# Designing a minibinder for a DUF3861 family protein

A lysine is the most distinctive residue of this site on a DUF3861 family protein from Alphaproteobacteria: it sits where a hydrophobic pocket meets acidic side chains. The structures and binding effects described here are all computed, and none has been measured.

Target sequence: MPSHYTITIQPNDGSGTRTGVAPLTFEIVNHDDLFAILSRIEANAAVPPAEAAEFVFGLKLFLEVLIRHRKNALFAELWSPMSDFVKRLKALGPRAPAYWRTQYCQS

Starting binder, 67 residues: MIITIRIEDLETGEPFERTFDASDDDEEIRNLVNGVVLSYAFANLDVPRYRVRVRRDGELIHERDES

Predicted starting complex, target first:
């Protein structure tokens, strides 16, 4: 059975305080457990941990859009470069260099 | 037409399946399969080998192994 998610984007100011702008809320259906994917990406040093959710949700949401628009060449042409990217991501594995660690350890 | 894409983890036997209503257009079906396999590969980075089977109205039309 597919999973159902509600996504809410709450506009905030530069200090994280809610603005007066109404949030955007929408529903998605995904055939994957998005939180399981998130755990795998957190273990795979491709991005800093603070960026993992943004990366996973952004990419998974886009891939479903890509599948729905499979008859449109604009989207269909993306499968090959995206496939190459995912293959390279898989090859990184949990032993990838933690290049982002220096950036986050500065103080 | 009903397209069923079944992907099986060859290490564990764990199945994944999606079903679509698609036209009898080979290009559309190819793009659909490519997209679903790409999505599966991203969702399952820890699966080293898997088998893709595509059925059209129950008839097997494509099968391949991926790594």
């Amino acid at each position: 059975m597919p999973s159902h998610y509600t996504i809410t984007i709450q506009p905030n100011d530069g200090s994280g305080t809610r603005t007066g702008v109404a949030p955007l809320t929408f529903e998605i259906v995904n055939h994957d457990d998005l939180f399981a994917i998130l755990s795998r990406i957190e273990a795979n040093a491709a991005v800093p941990p603070a960026e993992a959710a943004e990366f996973v949700f952004g990419l998974k949401l886009f891939l479903e859009v890509l599948i729905r628009h499979r008859k449109n060449a604009l989207f269909a042409e993306l499968w090959s470069p995206m496939s190459d990217f995912v293959k390279r991501l898989k090859a990184l594995g949990p032993r990838a260099p933690a290049y982002w660690r220096t950036q986050y350890c500065q103080s | 037409m009903i397209i069923t894409i079944r992907i099986e983890d060859l290490e564990t036997g764990e199945p994944f399946e999606r079903t679509f209503d698609a036209s009898d257009d080979d290009e559309e079906i190819r793009n659909l399969v490519n997209g679903v396999v790409l999505s599966y590969a991203f969702a399952n980075l820890d699966v080293p080998r898997y088998r893709v089977r595509v059925r059209r109205d129950g008839e097997l039309i494509h099968e391949r192994d991926e790594s």

That lysine is the target's K60, and the pocket includes its F55, L59, L63 and V86. The binder lays its helix across this surface. Its second strand runs past target H31 and I67, while the loop after its helix reaches target R40 and K90. Each variant is made from the best design so far, called the template, and compared with it.

## The helix and its neighbouring strand

The first variant combines A22L, at a strand position that only grazes target R70, with N34L, at a helix position resting against target W79. Predicted affinity decreases sharply. L22 still hardly reaches R70, L34 has no steady partner, and binder E28 loses its salt bridge to R70 as binder D24 gains one. The leucines seem to add hydrophobic surface without burying it against the target.

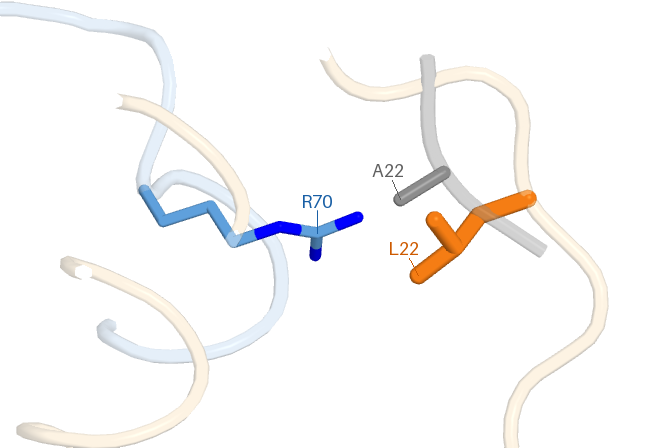
A22L beside target R70, with the old side chain gray, the new one orange and the target blue. Dashes in these pictures mark polar contacts in a single prediction; some don't hold up in repeat predictions, and the text doesn't count them.

E28Y replaces a glutamate that lies against target R70 and K71 and pairs with the arginine, while S39G removes a serine that hydrogen-bonds to target K60 and touches L63. This is a far poorer predicted binder. Y28 offers R70 a hydrogen bond in place of the salt bridge, and G39 makes little contact. Weaker polar pairing and glycine's low helix propensity could both contribute.

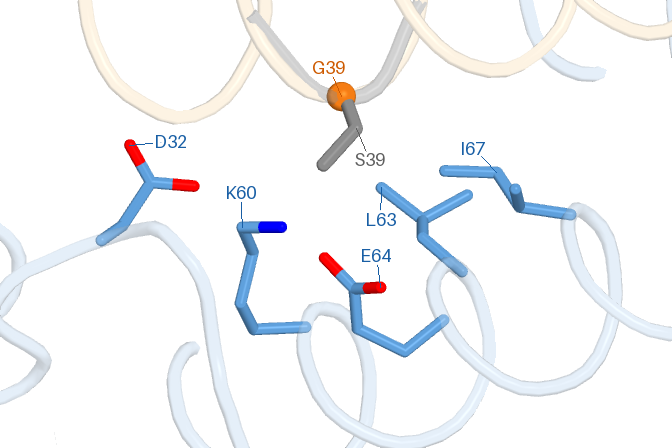
S39G among target D32, K60, L63, E64 and I67.

On the strand, binder R18 touches target H31 and forms a salt bridge with E64, and binder F20 meets target I67. Changing both, as R18H and F20W, is predicted to be tolerated, with no clear gain, so the template stays. Both new rings contact H31, and H18 also hydrogen-bonds to its backbone and reaches target M1. These contacts may offset the lost salt bridge.

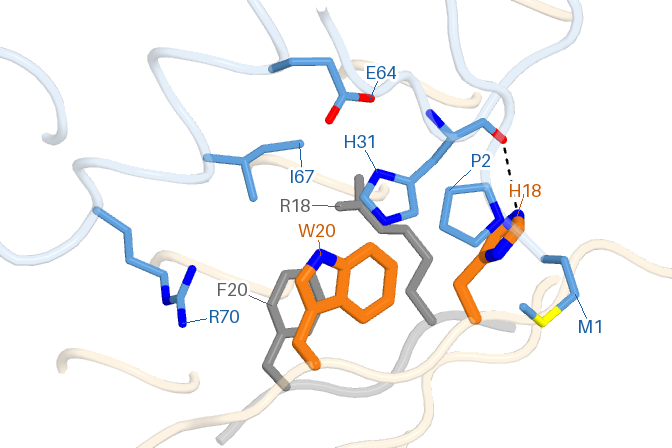
R18H and F20W with target M1, H31, E64 and I67.

R18K shortens that same partner of target E64, and N34R puts a long cation in place of the amide beside target W79. The pair comes out far behind in the prediction. K18 keeps target H31 but loses the salt bridge, while R34 still touches W79. Keeping the positive charge is apparently not enough to reproduce arginine's reach and geometry.

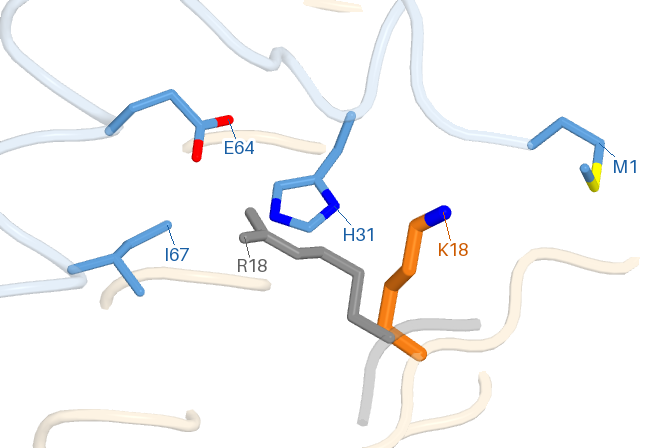
R18K near target M1, H31, E64 and I67.

Next, R18K accompanies L32A, which trims a helix leucine lying against target R70. The combination is predicted to be severely damaging, and the binder cannot be placed reliably. There are no new contacts to interpret, though the leucine may help support the binder's fold.

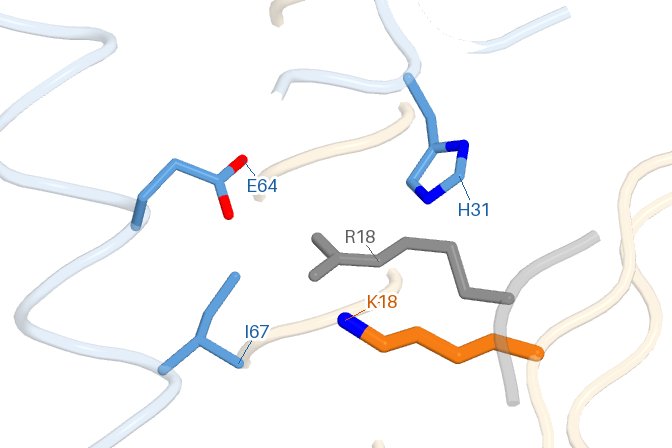
R18K with target H31, E64 and I67.

## Around the central lysine

S39D puts an acid where serine hydrogen-bonds to target K60, and D46T removes the loop's salt bridge to target R40. Predicted affinity increases, and both changes enter the template. D39 forms a salt bridge with K60 and touches target L63 and I67, T46 scarcely reaches R40, and the backbone of binder P48 gains a hydrogen bond to target K90. The new charge pair plausibly outweighs repulsion from nearby target D32 and E64, although the loop change may contribute too.

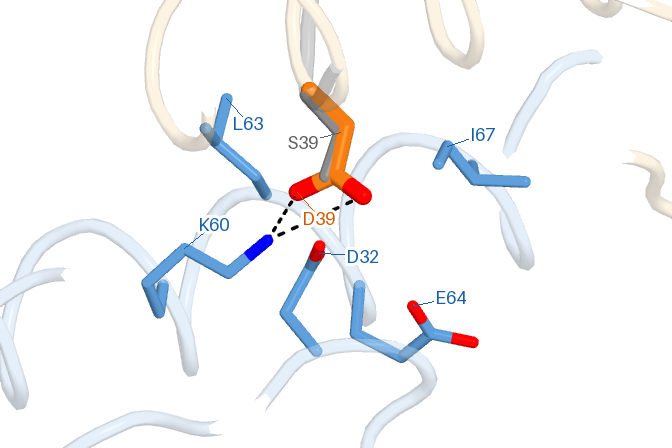
S39D with target K60 and neighbouring D32, L63, E64 and I67.

N34L and N44A replace binder asparagines, the first beside target W79 and the second only brushing target D32 and R40. Together they are predicted to diminish binding greatly. L34 keeps W79 and A44 makes little contact, while binder V36 loses target I67 and binder F42 loses target L63. The loop asparagine might favor a backbone shape that alanine does not, but the contacts cannot establish this.

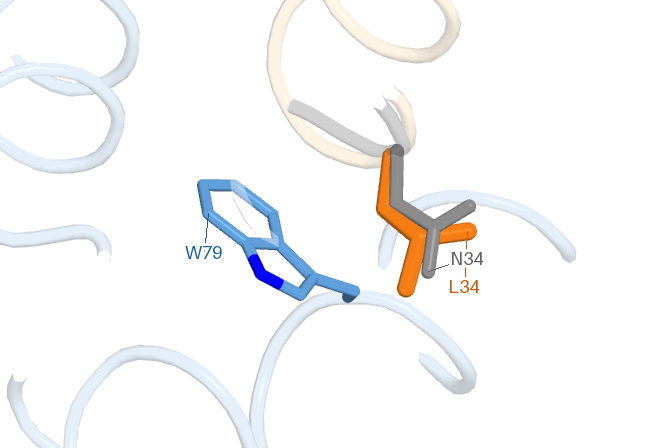
N34L beside target W79.

Binder N31 hydrogen-bonds to the backbone of target R70, and binder V36 touches target I67. Enlarging both, with N31Q and V36Y, gives a poorer predicted binder. Q31 contacts target R70 and A76 without the hydrogen bond, Y36 hardly meets I67, and the strand loses some packing. The shorter side chains probably suit the spacing better.

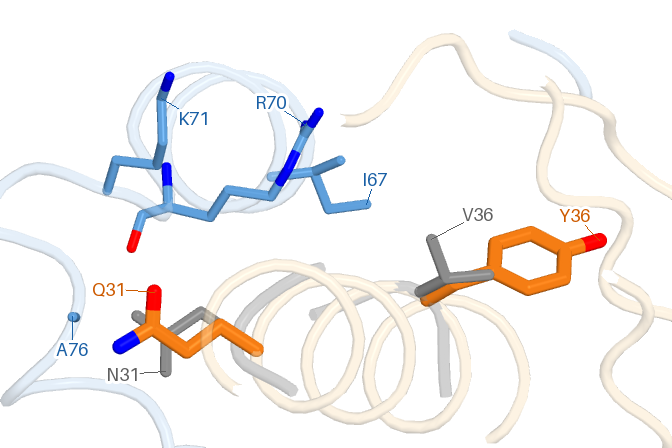
N31Q and V36Y with target I67, R70, K71 and A76.

A22K adds a charge at the fringe of target R70, while D39S returns the partner of target K60 to serine. Predicted affinity falls steeply. S39 makes a hydrogen bond instead of a salt bridge, and K22 remains peripheral. This fits a useful role for D39, though a lysine near an arginine may carry its own cost.

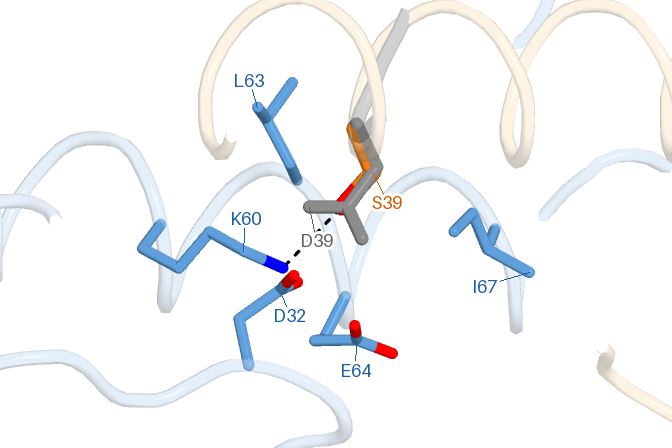
D39S among target D32, K60, L63, E64 and I67.

## The hydrophobic pocket and its flanks

E28K reverses the charge facing target R70 and K71, and L45W enlarges a loop leucine resting on target L89 and K90. The variant finishes far behind in the prediction, with no dependable binding arrangement. Charge repulsion and crowding by tryptophan are both reasonable suspects.

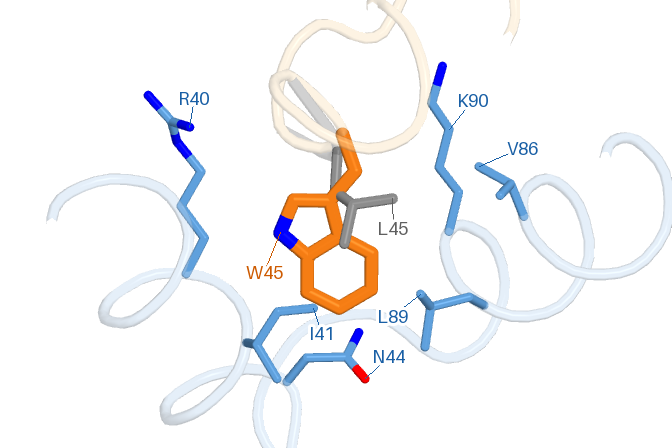
L45W, overlaid on the template's pose, with target R40, I41, N44, V86, L89 and K90.

F16I removes a strand ring that touches target H31, and N34Q lengthens the amide against target W79. These changes are predicted to be damaging. Q34 retains W79, but I16 has no stable target contact, and the helix loses its contacts with target I67 and S83. The cost may come from the missing ring or a shifted helix.

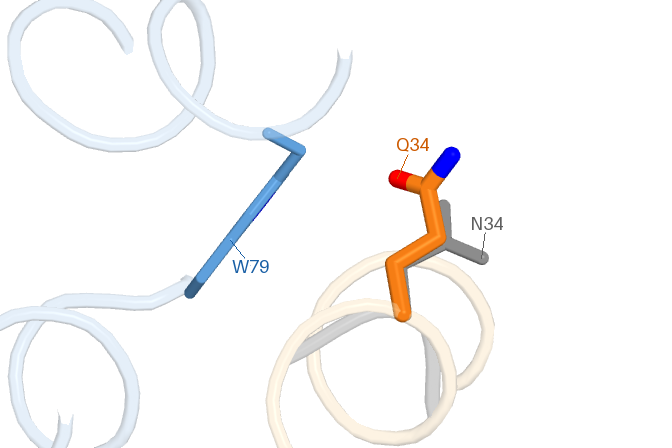
N34Q next to target W79.

E28A removes the acid paired with target R70, and F42L shrinks the ring seated among target F55, V56, L59, K60, L63, V86 and L89. Predicted affinity decreases greatly. A28 touches only target K71, although binder D24 picks up salt bridges to R70 and K71. L42 reaches just L59 and K60, suggesting an underfilled pocket.

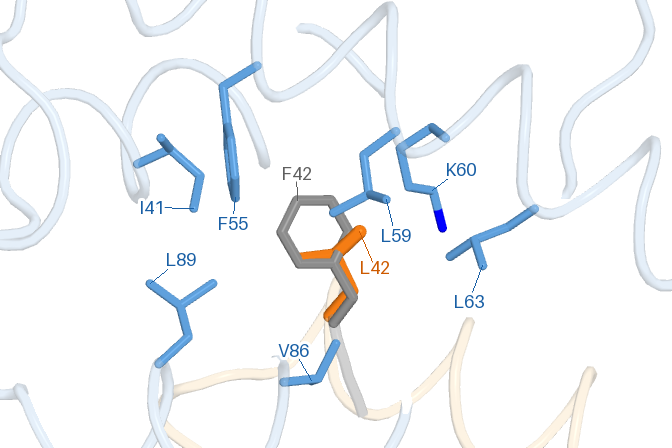
F42L with target F55, L59, K60, L63, V86 and L89.

The same pocket change, F42L, now comes with N34L at the contact with target W79. This too is a much poorer predicted binder. L34 loses steady contact, and L42 meets target L59, K60 and V86 but misses F55. Binder E28 is intact here, so its removal is not needed for an F42L variant to suffer.

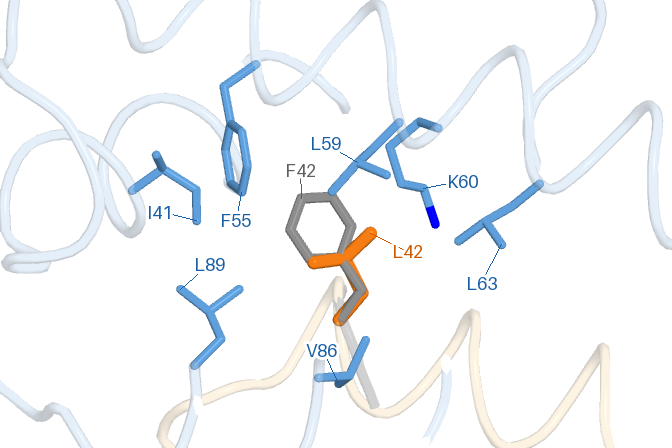
F42L amid target I41, F55, L59, K60 and V86.

Another variant joins F42L to L45M, a flexible replacement for the leucine against target L89 and K90. It is predicted to diminish binding substantially. M45 keeps those partners and adds target I41, but L42 again reaches only target L59 and K60. Losing the aromatic ring is the likeliest common cause, though F42L is never tested alone.

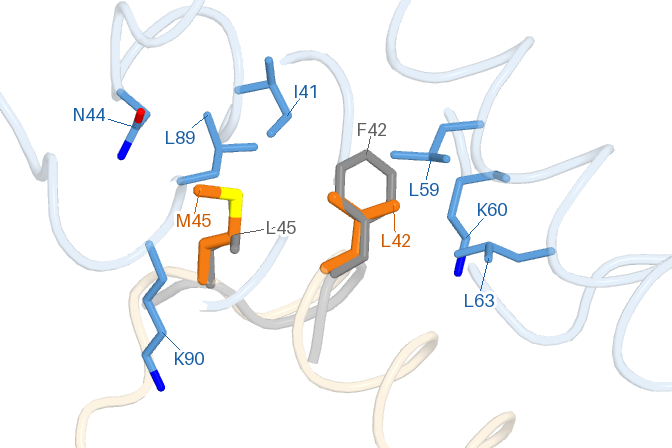
F42L and L45M with target I41, L59, K60, L89 and K90.

R18N removes the charge paired with target E64. With it, A43L enlarges an alanine that touches target D32 and I37 and makes a backbone hydrogen bond to target R40. The prediction puts this variant far behind. L43 gains no new partners, N18 keeps only target H31, and binder F16 and F20 lose their contacts with H31 and I67. The strand seems to loosen without compensation from the leucine.

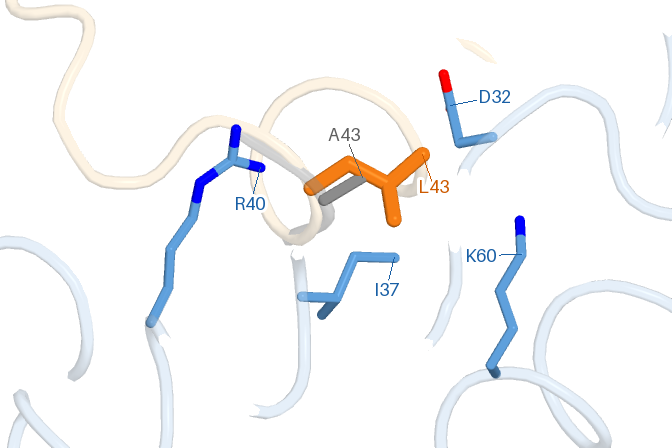
A43L near target D32, I37, R40 and K60.

L38T shortens a leucine lying against target L63, M82, S83 and V86, while A43W replaces the alanine beside target D32 and I37. The pair is predicted to boost binding and is carried forward. W43 keeps the backbone hydrogen bond and reaches target I37, I41, F55, V56, L59, K60 and L63. T38 sits against target W79, M82 and S83, and binder F42 gives up V56 and gains M82. The indole probably fills the pocket more fully, perhaps with room made by the smaller threonine, but their contributions are not separated.

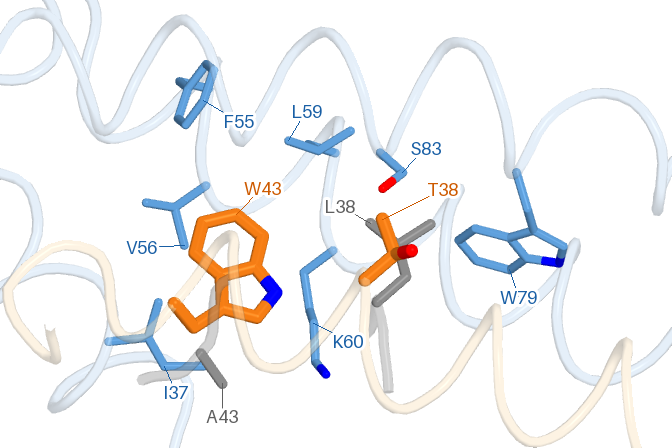
A43W and L38T with target I37, F55, V56, L59, K60, W79 and S83.

## The charged edges and the loop

R18W replaces the arginine engaging target H31 and E64, and E28D shortens the acid against target R70 and K71. Predicted affinity drops markedly. W18 hydrogen-bonds to target D32 and the H31 backbone, and D28 keeps the R70 salt bridge. However, the E64 pairing goes, as does packing between position 28 and R70, and binder N31 and N34 lose target A76 and W79. The shorter acid may pull the helix out of position.

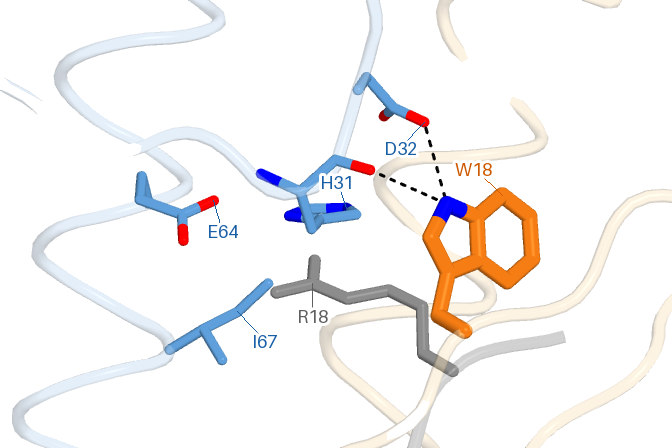
R18W with target H31, D32, E64 and I67.

E28L makes the partner of target R70 hydrophobic, and N34T places a branched side chain where asparagine meets target W79. The result is predicted to be highly damaging, and no trustworthy complex emerges. Leucine cannot form the salt bridge and threonine tends to disfavor helices, so either could be responsible.

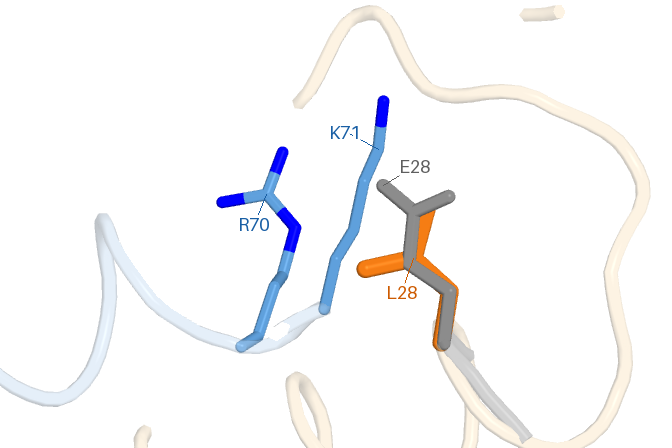
E28L, superimposed on the template's pose, beside target R70 and K71.

In the loop, L45P replaces the leucine against target N44, L89 and K90, and T46D restores an acid where threonine only skims target N44. This is a far poorer predicted binder. D46 regains its salt bridge to target R40, but P45 makes only glancing contact. Lost leucine packing and proline's backbone constraint likely outweigh the recovered charge pair.

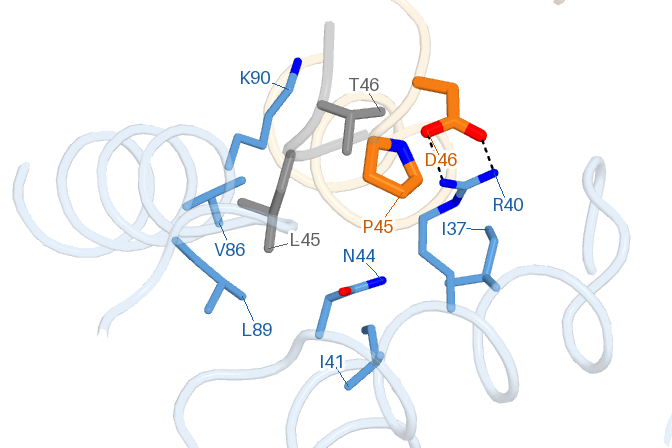
L45P and T46D with target R40, I41, N44, L89 and K90.

## The interface as a whole

The best design carries L38T, S39D, A43W and D46T, and it is a better predicted binder than the start, with a confidently modelled interface.

Final sequence: MIITIRIEDLETGEPFERTFDASDDDEEIRNLVNGVVTDYAFWNLTVPRYRVRVRRDGELIHERDES

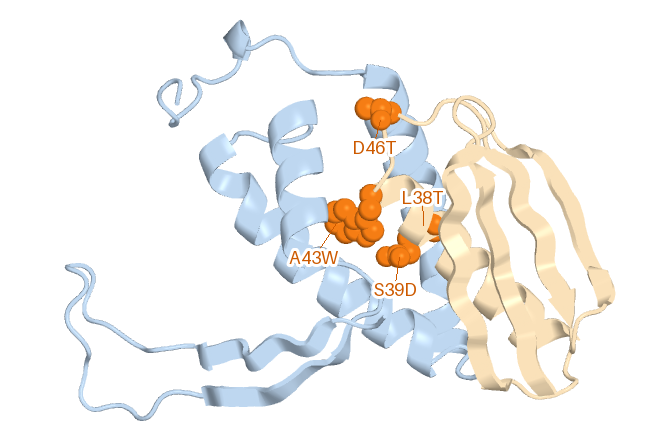
The final complex, with the target pale blue, the binder pale orange and the changed side chains as orange spheres.

The predictions favor large aromatics at binder positions 42 and 43, with phenylalanine and tryptophan sharing the pocket around target F55, L59 and L63. Beside them, they favor an aspartate at 39 facing target K60 and accommodate a small threonine at 38. In the binder's loop, leucine at 45 covers target L89 and K90, while a salt bridge from position 46 appears dispensable.

At the edges, the favored binder keeps E28 paired with target R70, L32 alongside it, and short amides at 31 and 34 against the target's R70 backbone and W79. Arginine at binder position 18 suits target H31 and E64, although histidine is tolerated together with F20W.

Because every variant carries paired changes, these preferences are inferences. On that basis, the predictions argue against shrinking binder F42, putting glycine at 39 or proline at 45, replacing N34, or altering the charge or length of E28.